# Side-chain replacements in a nanobody against a winged helix-turn-helix regulator

The target was a bacterial winged helix-turn-helix transcriptional regulator, possibly a single domain of the full protein.

Target sequence: MDINTKNKWGDKWGDKILSKSQIKVLAEIRNNPNITISQLAVVCNLGRTTIDRSISKLKEMGYIKRVGANKNGYWEIIK

Starting nanobody: EVQLVESGGGLVQAGGSLRLSCAASGSLANSYSNRWYRQAPGKQRELVASITRDGKPGYVDSVKGRFTISRDNAENTLYLQMNSLKPEDTAVYYCWDERSYYGPEGYWGQGTQVTVSS

Modelled complex:
């Protein structure tokens, strides 16, 4: 599982599926599904544009989706 | 294993300043990041500030310009300088040490109470 976790999250041999930024963003969302984009920028030390792109890719690939889209929305973890 | 002990909390009037310290039993130079969280009575613990391994700080909007996070790796101590304190900053403040870049693993401190009176 530990080696497979590295492969699954796109490190040395799977990184073309998810970038380092995307993997970190996903990990933080899994840790706190209520995390905001502003908070993600803080904990990931990434600019807002990079966060937005990472989220778009994660949604496209089916890792997460936004639930309740409004002021009380949160992230649902799909995979 | 890293143990974290916060100190420097107390009672302060609005507009005042406090400096929180978080002493670590292990090397903070090997952390992926360090963070301060706070928890007010009846509320969930919330992020306040973060600092990366290479020393880049980040802050939530409610504390930007008032709080400064720093880390002294030689002393294994994380700091939070809090200026222009407001009653809404009243909370127990916790330091946190990130041990797993890709997972949720990390170590929490025991917390230090900050009370800001009007």
């Amino acid at each position: 599982m530990d080696i497979n976790t590295k492969n699954k999250w796109g490190d040395k041999w799977g990184d073309k599926i998810l970038s380092k930024s995307q993997i970190k963003v996903l990990a933080e969302i899994r840790n706190n599904p209520n995390i905001t984009i502003s908070q993600l920028a803080v904990v990931c030390n990434l600019g807002r544009t990079t966060i937005d792109r990472s989220i778009s890719k994660l949604k496209e690939m089916g890792y997460i989706k936004r639930v309740g889209a409004n002021k009380n929305g949160y992230w649902e973890i799909i995979k | 294993e890293v143990q974290l002990v916060e100190s420097g909390g107390g009672l302060v009037q609005a507009g005042g300043s406090l400096r929180l310290s978080c002493a670590a039993s292990g090397s903070l130079a090997n952390s992926y990041s360090n963070r301060w969280y706070r928890q007010a009575p009846g509320k969930q613990r919330e992020l306040v500030a973060s600092i990366t391994r290479d020393g880049k700080p980040g802050y939530v909007d409610s504390v930007k310009g008032r709080f400064t996070i720093s880390r002294d790796n030689a002393e294994n101590t994380l700091y939070l300088q809090m200026n222009s304190l407001k009653p809404e900053d009243t909370a127990v403040y916790y330091c946190w040490d990130e041990r797993s870049y890709y997972g949720p693993e990390g170590y929490w401190g025991q917390g230090t109470q900050v009370t800001v009176s009007s």

The site was mostly helical. It combined the target's hydrophobic Ile23, Ala27, Val42 and Val43 with charged Lys20, Lys24 and Glu28 and polar residues such as Asn31, while Asn45 lay in a loop. Numbering is sequential along each chain and follows no antibody scheme. All structures and binding changes here were predicted by a model, and none was measured.

In the starting nanobody, Arg35 in CDR1 formed a salt bridge with target Glu28 and rested against Val43, although it lay near the like charge of Lys24. Framework Leu47 covered both target valines, and Thr52 and Lys56 in CDR2 met target Asn45. From CDR3, Glu98 and Tyr101 engaged target Lys24, and Tyr102 lay against target Ile23.

## Round 1: aspartate 54 to serine, glutamate 98 to glutamine, proline 104 to isoleucine, glycine 106 to tyrosine

These replacements were predicted to diminish binding sharply relative to the starting design. Binder Glu98 had paired with target Lys24 and Pro104 had grazed target Asn31, while binder Asp54 and Gly106 had no stable partners. The variant could not be placed reliably on the target, so its new contacts and the cause of the loss were unknown.

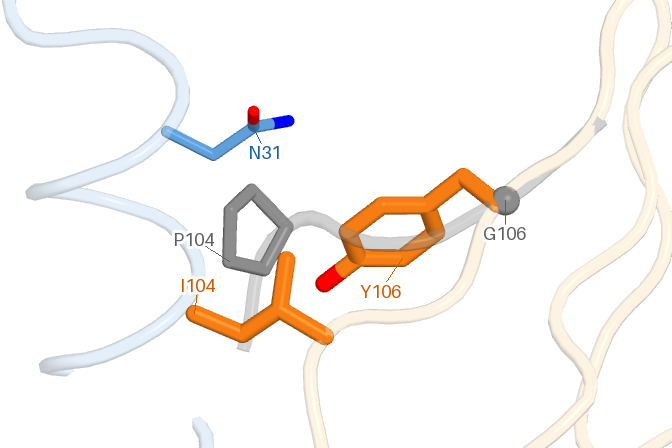
Proline 104 to isoleucine and glycine 106 to tyrosine are overlaid on the earlier pose near target Asn31, with old side chains gray, new ones orange and target residues blue. Here and below, any dashes link polar atoms that lie close in one sampled model; the text goes by what most predictions agree on, which may be fewer bonds.

## Round 2: arginine 35 to glutamine, serine 50 to leucine, threonine 52 to serine, tyrosine 59 to tryptophan

Predicted binding fell steeply, and no dependable pose emerged. Neutral glutamine could not reproduce the salt bridge from binder Arg35 to target Glu28. In CDR2, leucine and tryptophan added bulk where Ser50 and Tyr59 had only brushed target Val42. Either lost charge pairing or crowding may have contributed.

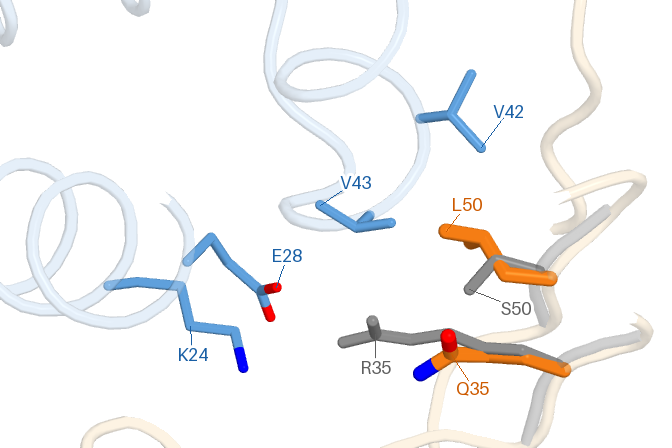
Arginine 35 to glutamine and serine 50 to leucine are overlaid on the earlier pose beside target Lys24, Glu28, Val42 and Val43.

## Round 3: arginine 35 to phenylalanine, tyrosine 101 to alanine, tyrosine 102 to glutamine, proline 104 to serine

This set was predicted to diminish binding greatly. Binder Tyr101 had leaned on target Lys24 and hydrogen-bonded to it through the backbone, while Tyr102 had covered target Ile23. Removing both rings along with the arginine's charge plausibly cost too much interface, though the pose was too uncertain to confirm this.

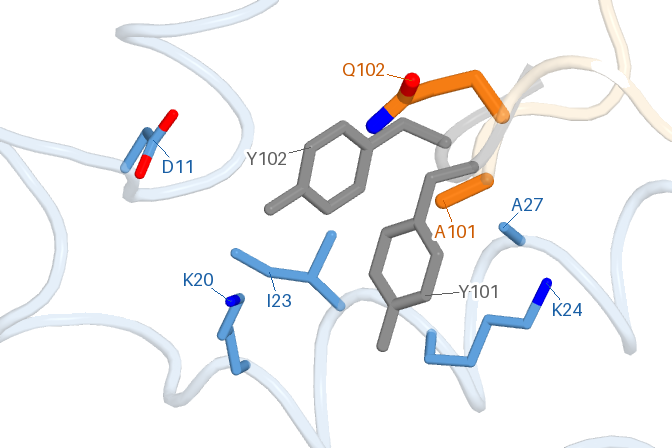
Tyrosine 101 to alanine and tyrosine 102 to glutamine appear on the earlier pose near target Lys20, Ile23, Lys24 and Ala27.

## Round 4: lysine 56 to histidine, tyrosine 101 to valine, tyrosine 102 to aspartate, proline 104 to threonine

The model predicted much weaker binding and found no convincing placement. The same CDR3 rings were removed, with a carboxylate replacing the one beside hydrophobic target Ile23, probably a poor match. Binder Lys56, which had contacted target Asn45, changed too, so the cause was not isolated.

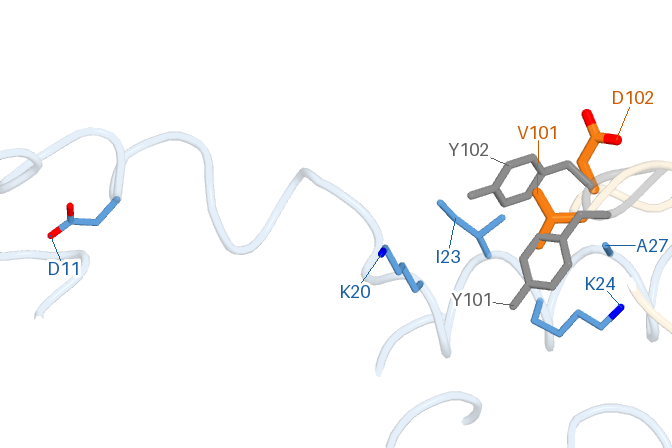
Tyrosine 101 to valine and tyrosine 102 to aspartate are shown with target Lys20, Ile23, Lys24 and Ala27.

## Round 5: glycine 58 to glutamate, tyrosine 59 to arginine, glutamate 98 to tryptophan, tyrosine 101 to glutamine

A large predicted loss of binding left the starting design as the running best. Both CDR3 partners of target Lys24 were altered, and two CDR2 residues that had skimmed target Val42 became charged. Charges beside a valine could be costly to bury, but there was no reliable pose to check.

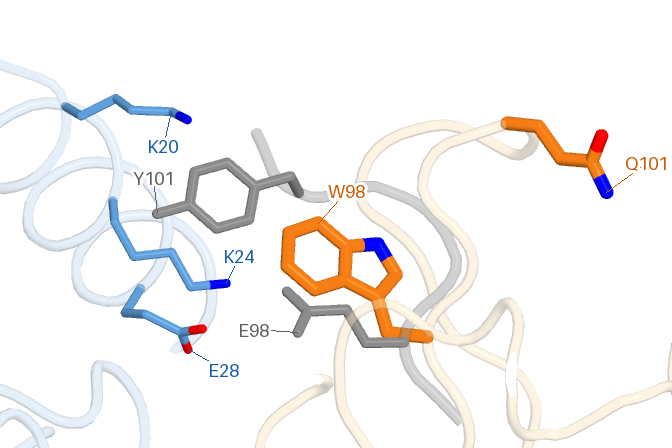
Glutamate 98 to tryptophan and tyrosine 101 to glutamine appear on the earlier pose with target Lys20, Lys24 and Glu28.

## Round 6: tyrosine 59 to histidine, glutamate 98 to glutamine, tyrosine 102 to phenylalanine, proline 104 to leucine

Together these replacements were predicted to boost binding greatly, and all four entered the running best. The pose shifted. Where binder Pro104 had only grazed target Asn31, Leu104 nestled against Ala27, Glu28 and Asn31 on the target helix. The ring at binder position 102 moved from target Ile23 to Trp9, and binder Ser50 settled onto both target valines. His59, like the tyrosine before it, only brushed target Val42.

Binder Gln98 gave up the salt bridge to target Lys24 but also removed a negative charge near target Glu28, and binder Tyr101 lost its packing against that lysine. The added nonpolar contact may have outweighed these losses, though no single replacement could be credited. Round 1 had also combined Gln98 with an aliphatic residue at 104, so side-chain shape or the accompanying replacements probably mattered.

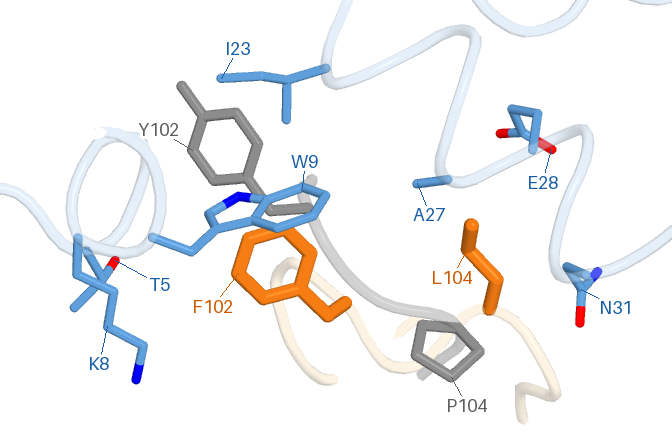
Tyrosine 102 to phenylalanine and proline 104 to leucine are shown with target Trp9, Ile23, Ala27, Glu28 and Asn31.

## Round 7: arginine 35 to glycine, serine 50 to valine, histidine 59 to arginine, tyrosine 101 to asparagine

Against the new running best, predicted binding dropped sharply. Glycine deleted the binder side chain that had bridged to target Glu28 and touched Val43, a plausible cause. Valine also added a branch where binder Ser50 already met the target valines, whereas binder His59 and Tyr101 had made only faint contacts. The variant's pose remained unresolved.

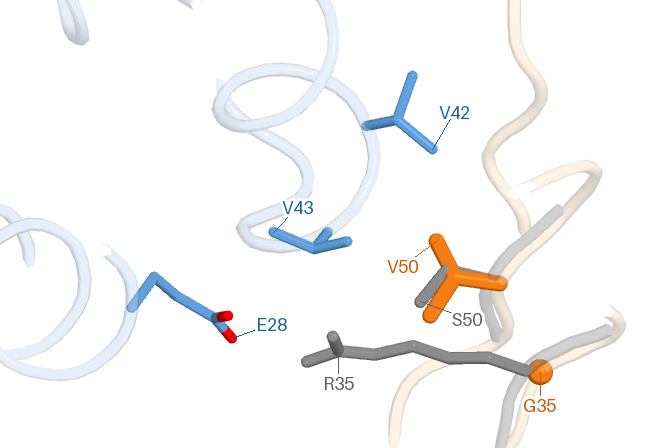
Arginine 35 to glycine and serine 50 to valine are overlaid on the earlier pose beside target Glu28, Val42 and Val43.

## Round 8: threonine 52 to asparagine, tyrosine 101 to phenylalanine, phenylalanine 102 to leucine

This combination was predicted to boost binding and became the running best. In CDR2, Asn52 kept threonine's packing against target Asn45 and added a hydrogen bond, a natural interaction for an amide that can both donate and accept.

In CDR3, Phe101 traded the tyrosine's glancing contacts for packing against target Lys20, whose long aliphatic stem can suit a ring. Leu102 lost the contact with target Trp9 and only skimmed Ile23 and Ala27, while binder Ser50 eased off target Val42. The gains at binder positions 52 and 101 may have driven the result, but they were not tested separately.

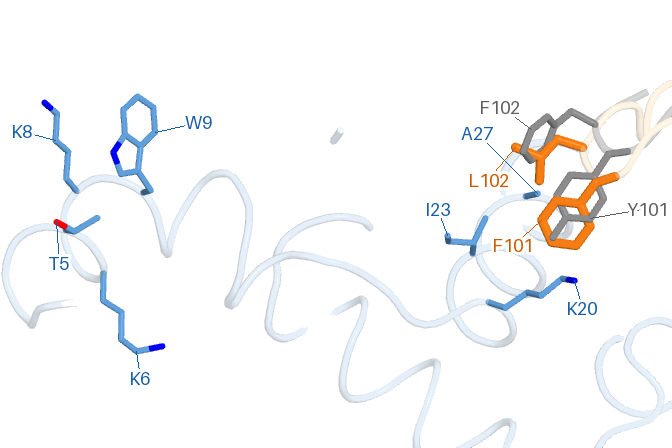
Tyrosine 101 to phenylalanine and phenylalanine 102 to leucine are shown with target Trp9, Lys20, Ile23 and Ala27.

## Round 9: asparagine 52 to threonine, glutamine 98 to glutamate, glycine 103 to tyrosine, leucine 104 to glycine

Binding was predicted to diminish greatly, with no trustworthy pose. Glycine at binder position 104 left no side chain to cover target Ala27, Glu28 and Asn31, and the amide bonded to target Asn45 was gone. Restoring binder Glu98 may also have revived repulsion from target Glu28. Binder Gly103 had made no lasting contact.

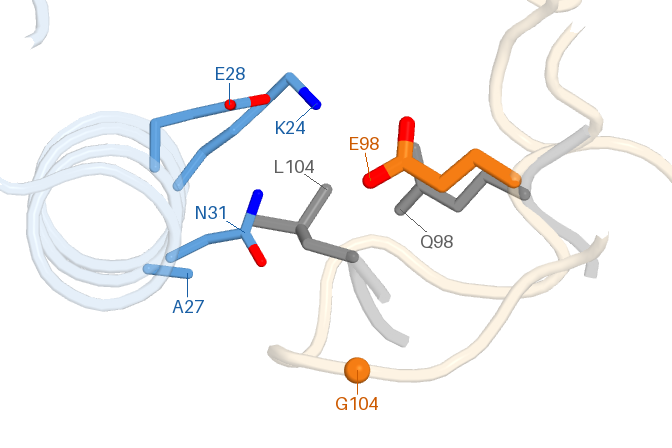
Glutamine 98 to glutamate and leucine 104 to glycine appear on the earlier pose with target Lys24, Ala27, Glu28 and Asn31.

## Round 10: arginine 35 to tyrosine, asparagine 52 to glutamate, leucine 104 to arginine

The variant fell far below the running best in predicted binding and could not be positioned with confidence. A contact residue changed in each CDR: the salt-bridge partner of target Glu28, the hydrogen-bond partner of target Asn45 and the leucine over target Ala27. An arginine at binder position 104 apparently could not compensate for these changes.

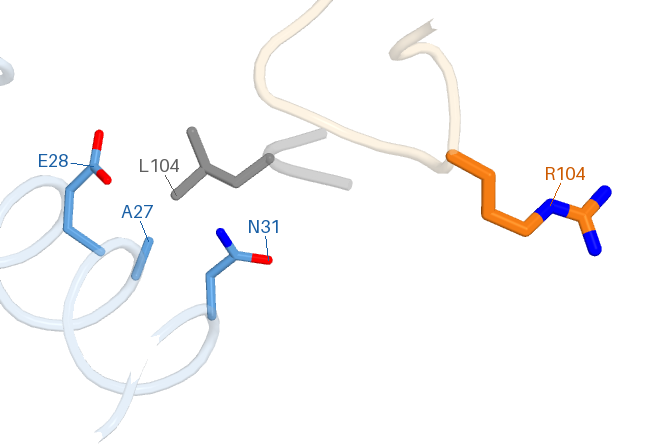
Leucine 104 to arginine is overlaid on the earlier pose beside target Ala27, Glu28 and Asn31.

## Round 11: asparagine 52 to serine, aspartate 54 to serine, histidine 59 to tyrosine, leucine 104 to threonine

These replacements were predicted to diminish binding. Binder Ser52 still touched target Asn45 but lost the hydrogen bond. Thr104 kept leucine's packing partners, bonded to the backbone of target Ala27 and used its own backbone to bond to target Asn31. Binder Ser50 exchanged packing on target Val43 for a bond to the Val42 backbone. The extra hydrogen bonds did not rescue the design, perhaps because polar groups must shed water to form them.

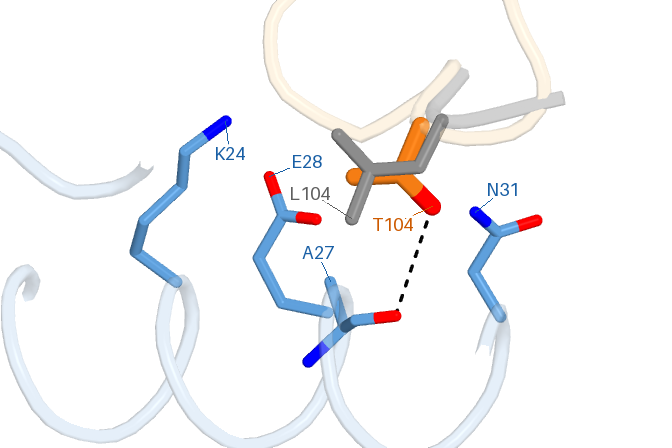
Leucine 104 to threonine is shown in the new pose with target Lys24, Ala27, Glu28 and Asn31.

## Round 12: histidine 59 to tyrosine, phenylalanine 101 to tyrosine, leucine 104 to glycine, glutamate 105 to aspartate

A steep decline in binding was predicted. Binder Gly104 retained only a faint touch on target Asn31, and Asp105 lost glutamate's slight contact there. The ring at binder position 101 moved from target Lys20 to Ile23 and Ala27. With binder Arg35 and Asn52 still present, lost leucine packing was a reasonable, though unisolated, explanation.

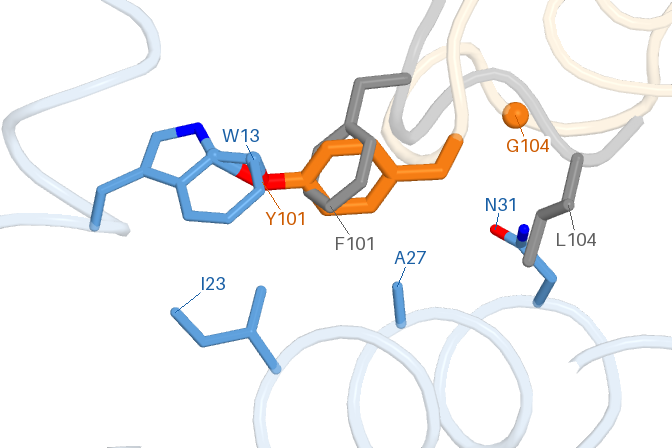
Phenylalanine 101 to tyrosine and leucine 104 to glycine appear in the new pose with target Trp13, Ile23, Ala27 and Asn31.

## Round 13: serine 33 to aspartate, asparagine 52 to threonine, histidine 59 to tyrosine, leucine 104 to glycine

This set was predicted to diminish binding heavily. In CDR1, where serine had no steady partner, Asp33 gained a salt bridge to target Lys24 but sat near the like charge of Glu28. Binder Thr52 hardly reached target Asn45, and Gly104 offered only a backbone hydrogen bond to target Asn31. The new charge pair seemingly could not repay the lost packing.

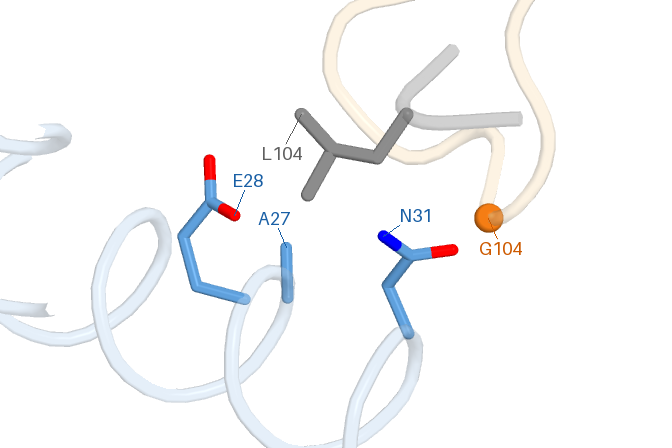
Leucine 104 to glycine is shown with target Ala27, Glu28 and Asn31.

## Round 14: glycine 58 to tryptophan, leucine 102 to methionine, glutamate 105 to leucine

Predicted binding was greatly diminished, and the pose became uncertain. All three original residues had touched the target only lightly, so their contacts did not explain the result. Tryptophan may not have fitted where binder Gly58 approached target Val42 and Asn45.

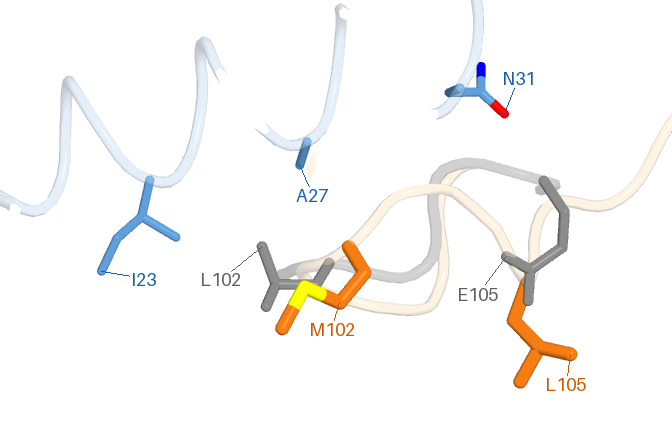
Leucine 102 to methionine and glutamate 105 to leucine appear on the earlier pose near target Ile23, Ala27 and Asn31.

## Round 15: asparagine 52 to threonine, histidine 59 to tyrosine, leucine 102 to tyrosine

Restoring these starting residues was predicted to diminish binding. Binder Tyr102 rested more fully on target Ala27, Leu104 gained a backbone hydrogen bond to target Asn31, and Tyr59 still only grazed target Val42. The clearest loss was the hydrogen bond from binder position 52 to target Asn45, which supported its value without proving it.

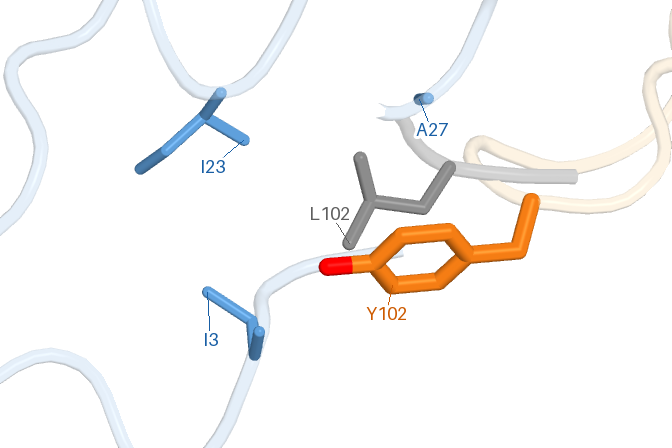
Leucine 102 to tyrosine is shown with target Ile3, Ile23 and Ala27.

## Round 16: asparagine 52 to glycine, histidine 59 to serine, leucine 102 to phenylalanine, leucine 104 to serine

The model predicted a large drop in binding. Binder Gly52 lost hold of target Asn45, and Ser104 replaced leucine's packing with a backbone hydrogen bond to target Asn31. Binder Phe102 reached target Lys12 and Trp13, and Phe101 gained target Ala27, but these ring contacts appeared insufficient to compensate.

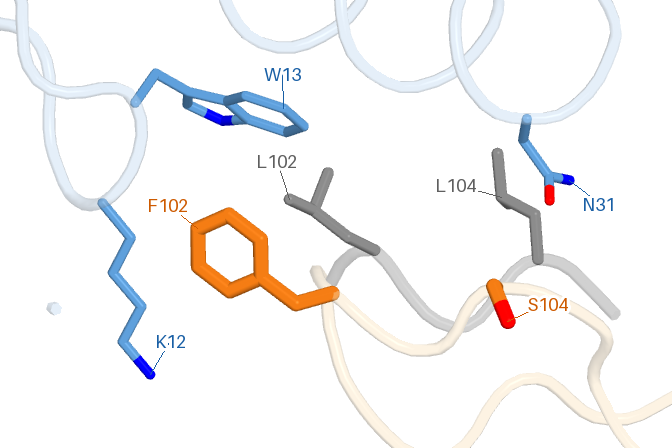
Leucine 102 to phenylalanine and leucine 104 to serine appear in the new pose with target Lys12, Trp13 and Asn31.

## The final design

The best design overall came from round 8. Relative to the start, it carried threonine 52 to asparagine, tyrosine 59 to histidine, glutamate 98 to glutamine, tyrosine 101 to phenylalanine, tyrosine 102 to leucine and proline 104 to leucine. Together these were predicted to boost binding greatly, with moderate confidence in the modelled interface.

Final nanobody: EVQLVESGGGLVQAGGSLRLSCAASGSLANSYSNRWYRQAPGKQRELVASINRDGKPGHVDSVKGRFTISRDNAENTLYLQMNSLKPEDTAVYYCWDQRSFLGLEGYWGQGTQVTVSS

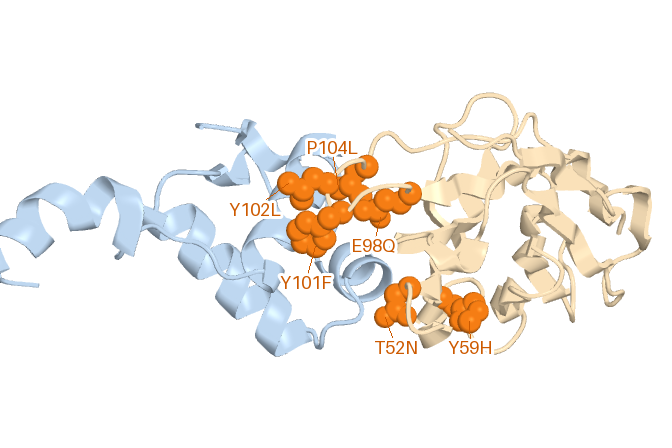
The final complex shows the target in pale blue and the binder in pale orange, with side chains that differ from the start as orange spheres.

## What this target wants from a binder

The predictions favored leucine at binder position 104 to cover target Ala27, Glu28 and Asn31, arginine at 35 to pair with target Glu28, and asparagine at 52 to hydrogen-bond with target Asn45. They also favored an aromatic ring at 101, finally a phenylalanine against target Lys20. Around these, binder Leu47 covered target Gln39, Val42 and Val43, the small Ser50 met target Val43, and Lys56 lay against target Asn45.

The predictions disfavored sets that removed binder Arg35 or the ring at 101, put glycine or a polar residue at 104, or enlarged positions 50 or 58. Every set that replaced binder His59 also lost ground, although its faint contact did not explain why. New hydrogen bonds or salt bridges did not offset the loss of established contacts. Because every round combined several replacements, these preferences remain inferences about groups of changes.